Student: The target is a 2OG-Fe(II) oxygenase from Pseudomonadota: MRRRGVAGPRDRLGSPRNRQRTPRESRRSPGGTMAVRLNLAVRGLFATPVAALEVPDAGRINAALSRAILARRDAHPSVQASNAGGWHSDRDILGWGGAEAAEVIELAKGVAAQLTADRAGAPIRPAWTVSAWANVNTAGHANVAHYHAGAFWSGTYYVEDGGCAADPSLGGEFEMLDPRGPGPGMYAPALKFTGDGASVGGAETIRPKPGLLILFPSWLMHQVRPYRGAGTRISVAFNFSLPA

The starting design is a 67-residue minibinder: MRIIDLKSEDGEYVVRIVELSSDPENISYLYFVYRLDGDNLTFIELAEEYKGEIHFTDDGKERKVKI

Where do they meet?

Tutor: The binder lays its strands across a helical stretch of the target, from A99 to L115, and also reaches the target's L53, P56 and D57. All structures and outcomes here are computed rather than measured, so real binding may differ.

Student: What does F32W do, in the binder's third strand?

Tutor: It is predicted to be harmful. F32 rests against the target's E103 and L107, and with tryptophan the binder has no reliable placement. The larger ring may not fit there.

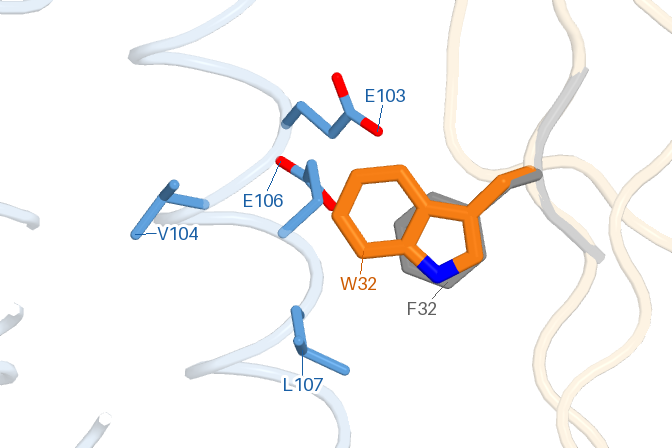
F32W laid onto the baseline pose, with the old side chain gray, the new one orange, and target residues E103, V104, E106 and L107 blue. Each close-up shows one of several predicted models, with close polar atoms joined by dashes; some don't hold up in repeat predictions, and the text doesn't count them.

Student: And S28R, on the same strand?

Tutor: A predicted loss. S28 hydrogen-bonds to the target's Q114, while the mutant's pose is uncertain. A long, charged arginine probably cannot stand in for a short hydroxyl.

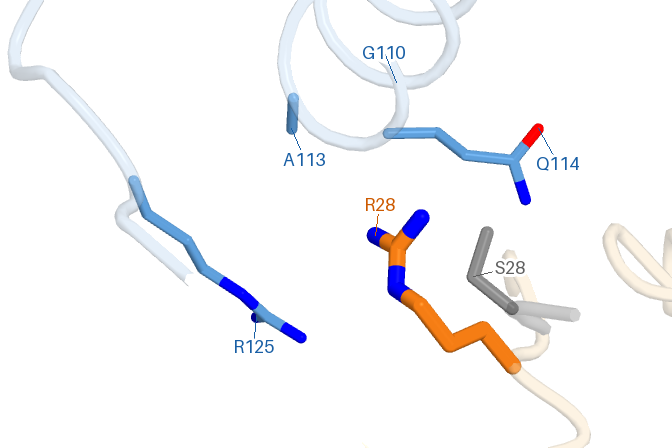
S28R laid onto the baseline pose, near target Q114 and R125.

Student: What about L20Q, in the second strand?

Tutor: That swap is predicted to be harmful. L20 nestles against the target's V111 and Q114, with a backbone hydrogen bond to Q114. No dependable pose emerges with glutamine, whose amide may be too polar beside V111.

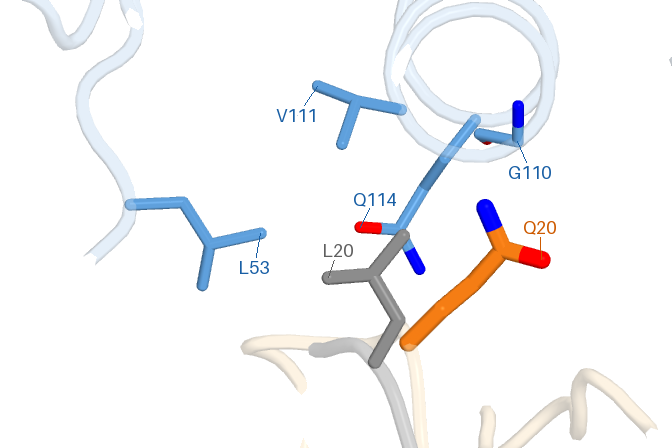
L20Q laid onto the baseline pose, with target L53, V111 and Q114.

Student: How does S22Q fare, further along that strand?

Tutor: It comes out as a predicted loss. S22 only grazes the target's Q114 and L115, yet the mutant cannot be placed with confidence. Such light contact does not explain the result.

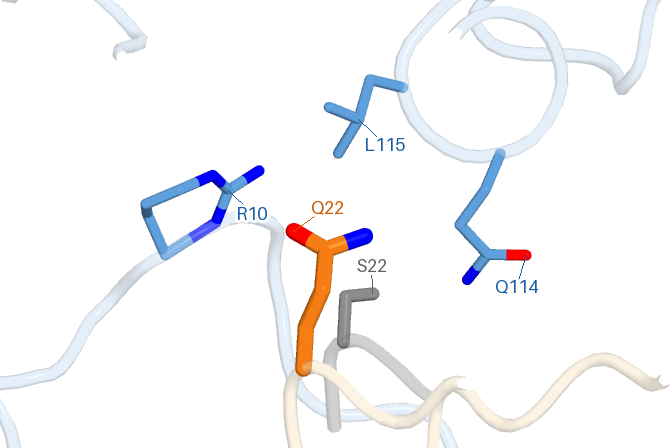
S22Q with target R10, Q114 and L115.

Student: And L30S, in the third strand?

Tutor: Serine is predicted to be harmful here. L30 lies over the target's G110, and the mutant's position is unresolved. Glycine has no side chain, so leucine plausibly fills a hollow on the helix that serine would leave empty.

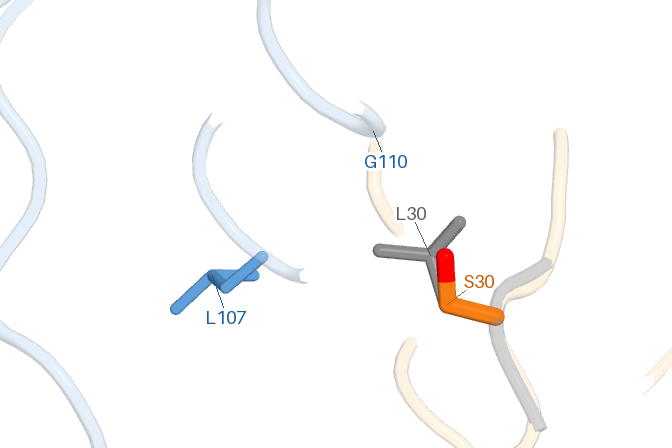
L30S laid onto the baseline pose, with target L107 and G110.

Student: What happens with F43W, in the fourth strand?

Tutor: It brings a predicted loss. F43 presses against the target's A102, E103 and E106, whereas the mutant finds no convincing pose. Tryptophan is still aromatic but may be the wrong shape for this patch.

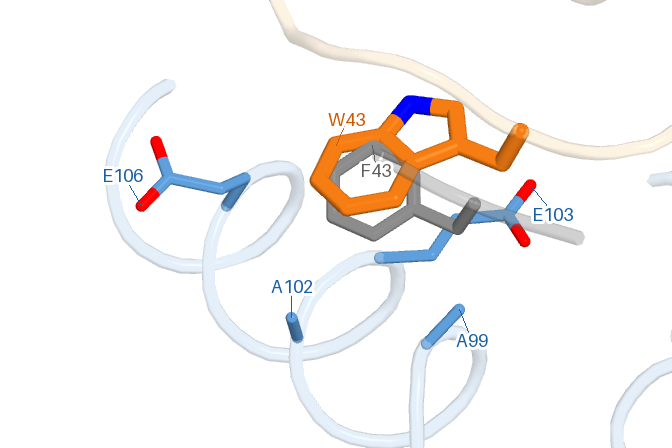
F43W with target A99, A102, E103 and E106.

Student: And F43I?

Tutor: This too is predicted to be harmful, and the pose is again uncertain. With both a larger ring and a smaller branched chain faring worse, the patch seems to suit phenylalanine's size and flat face.

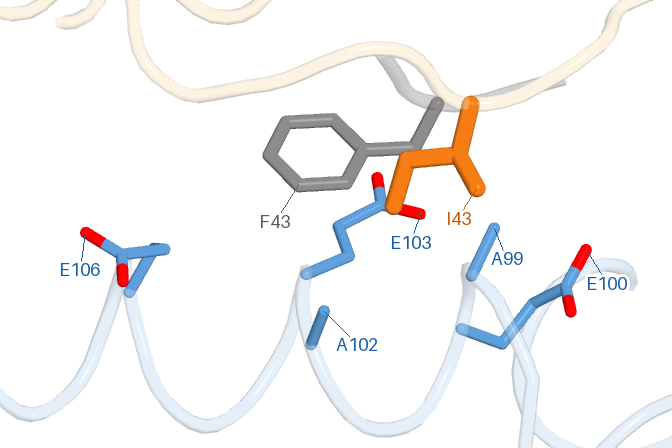
F43I laid onto the baseline pose, with target A102, E103 and E106.

Student: What does L20F do?

Tutor: It is a predicted loss. Leucine's fit against the target's V111 and Q114 gives way to an unreliable pose. Taken with L20Q, this suggests that shape matters here as well as hydrophobicity.

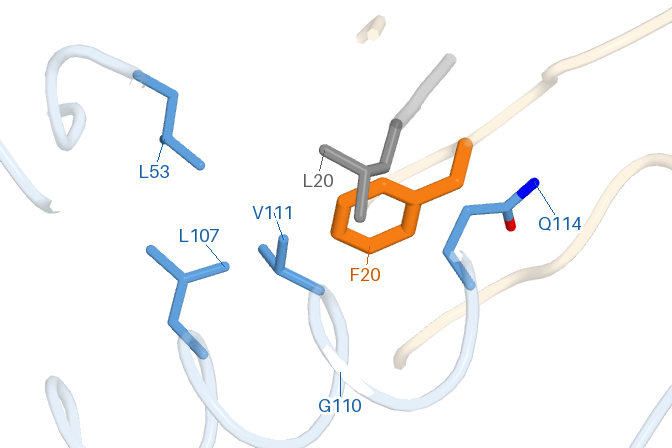
L20F with target L53, L107, V111 and Q114.

Student: How about S28P?

Tutor: Proline is predicted to be harmful, leaving no clear pose. It lacks serine's hydroxyl for bonding to the target's Q114, and its ring may also distort the binder's strand.

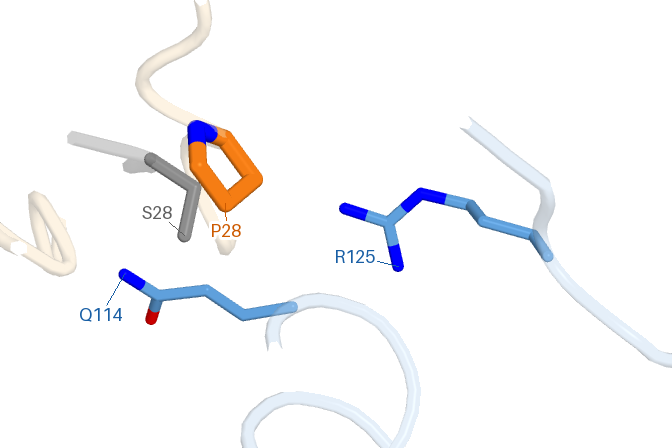
S28P with target Q114 and R125.

Student: And S28D?

Tutor: Another predicted loss, with the placement in doubt. Aspartate can accept hydrogen bonds, but it is charged and its side chain cannot normally donate one. All three swaps here suggest that a small, neutral hydroxyl suits the target's Q114.

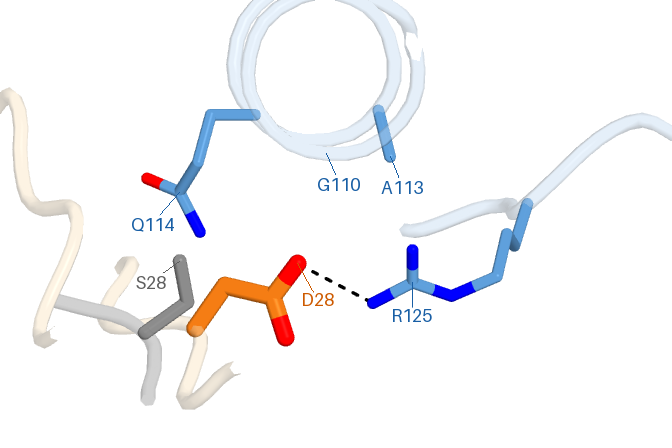
S28D with target G110, A113, Q114 and R125.

Student: What of T42I, in the fourth strand?

Tutor: It is predicted to be harmful. T42 just brushes the target's A99, and the mutant has no trustworthy pose. The contacts offer no clear reason.

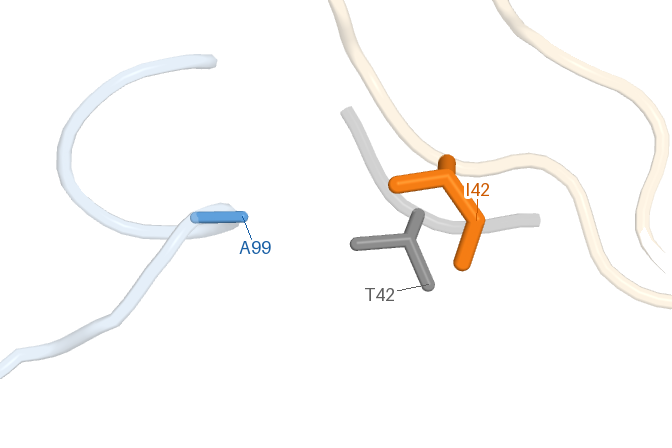
T42I with target A99.

Student: And Y29V, in the third strand?

Tutor: A predicted gain, so this mutant becomes the baseline. Neither residue keeps up contact with the target, but the binder's L20 now reaches the target's L53. Valine favors strands and might help the sheet settle, though that is an inference.

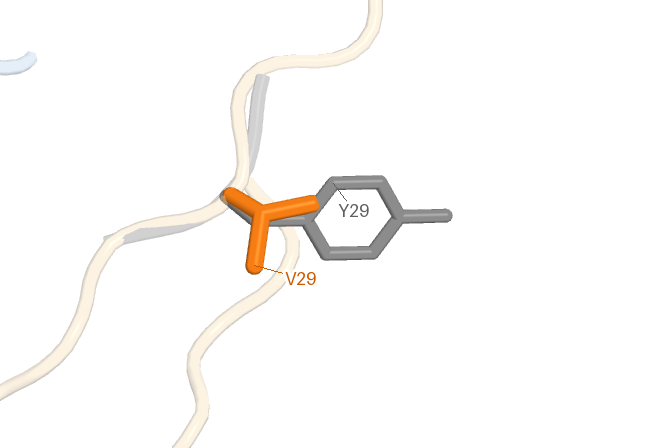
Y29V, with no target residue near enough to draw.

Student: What does Y34F do, on that same strand?

Tutor: It causes a large predicted loss. Y34 leans on the target's E103 and hydrogen-bonds to it, while the mutant cannot be placed reliably. Only the hydroxyl is removed, which points to that hydrogen bond as an anchor.

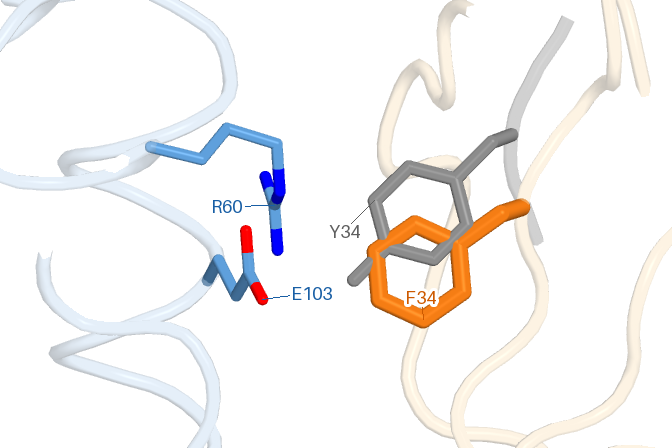
Y34F with target R60 and E103.

Student: How about L46K, in the fourth strand?

Tutor: It is predicted to be helpful and joins Y29V in the baseline. Leucine simply rests against the target's E106. Lysine keeps that contact, adding a salt bridge to E106 and a hydrogen bond to its backbone, and the binder's F32 now meets E106 too. A carbon chain with a positive tip seems well matched to this glutamate.

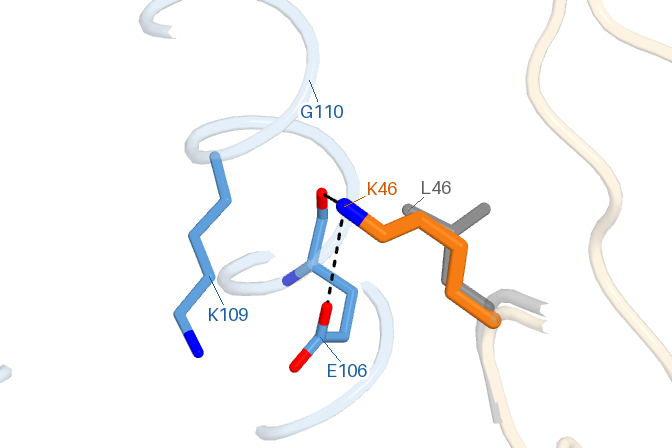
L46K with target E106, K109 and G110.

Student: And I3V, in the first strand?

Tutor: That is a predicted gain, and it is carried forward. Both side chains sit against the target's P56, and the binder's R16 now lies snugly against its salt-bridge partner, the target's D57. The shorter valine may let this edge settle closer.

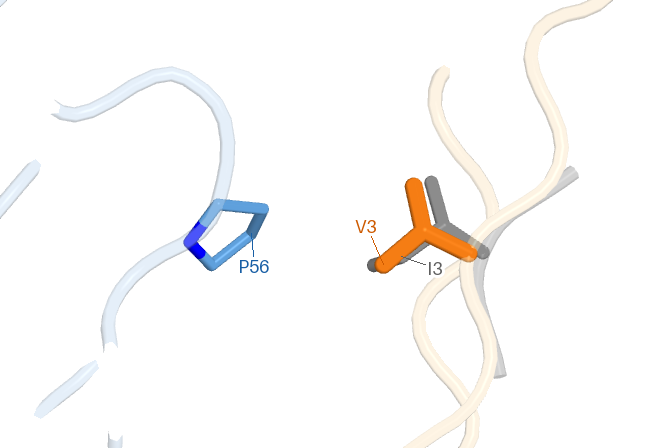
I3V with target P56.

Student: What about I67L, at the binder's tail?

Tutor: It is predicted to be harmless, faring about the same, so the baseline keeps I67. Neither residue has lasting contact with the target.

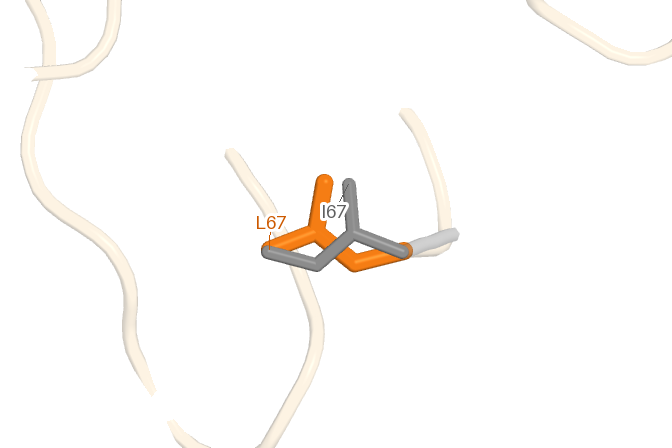
I67L, with no target residue near enough to draw.

Student: And V18I, in the second strand?

Tutor: This swap is predicted to be helpful and enters the baseline. Valine makes no consistent contact, whereas isoleucine just reaches the target's L107. The binder's F32 regains contact with the target's E103, although F43 loses contact with the target's A99 and K46 loses its hydrogen bond to the backbone of the target's E106. The extra carbon may fill a small gap, but these mixed changes leave the cause unclear.

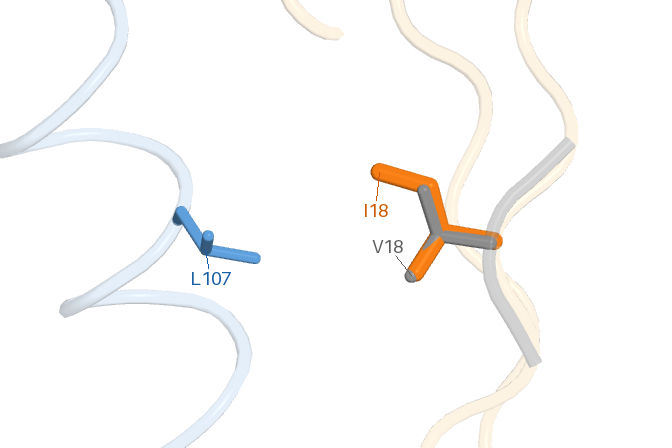
V18I with target L107.

Student: What does S22F do?

Tutor: It is predicted to be harmless but brings no clear gain, so serine stays. In this baseline, S22 hydrogen-bonds to the target's Q114 through both backbone and side chain. Phenylalanine instead lies against the target's Q114 and L115, and the binder's S28 loses its bond to Q114. Packing may roughly repay the lost bonds. Size alone therefore seems unlikely to explain S22Q, though that mutant has a different baseline.

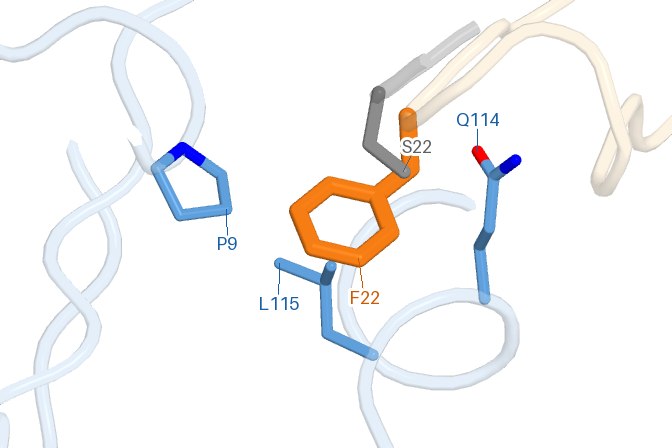
S22F with target P9, Q114 and L115.

Student: Which design is best overall?

Tutor: The one carrying I3V, V18I, Y29V and L46K, a large predicted gain over the start, with a confidently modelled interface: MRVIDLKSEDGEYVVRIIELSSDPENISVLYFVYRLDGDNLTFIEKAEEYKGEIHFTDDGKERKVKI

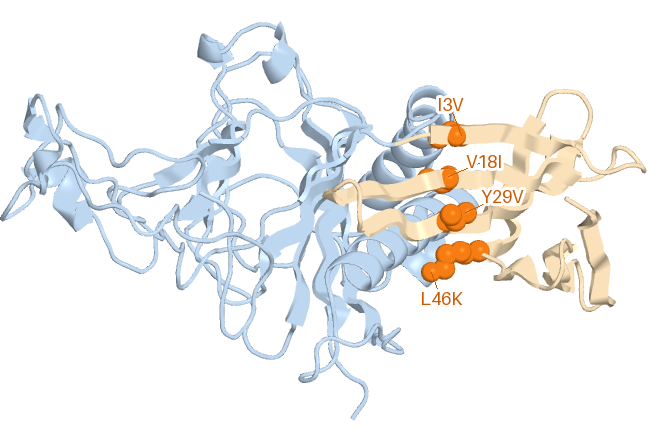
The final complex, with the target pale blue, the binder pale orange and side chains that differ from the start as orange spheres.

Student: So what does this target want from a binder?

Tutor: The predictions favor closely fitted hydrophobic side chains along the target's helix: binder L20 against target L53, V111 and Q114, binder L30 over target G110, and binder F32 and F43 around target E103 and E106. They also favor specific polar partners: the Y34 hydroxyl for target E103, lysine at 46 for target E106, and serine at 28 for target Q114. Binder position 22 can hold serine or phenylalanine.

Around that core, the predictions prefer valine at binder positions 3 and 29 and isoleucine at 18, so residues with little or no target contact matter too. They argue against enlarging the side chains at 20, 32 or 43, using isoleucine at 42 or 43, making 20 or 30 polar, placing glutamine at 22 or a charge or proline at 28, and especially removing the hydroxyl at 34.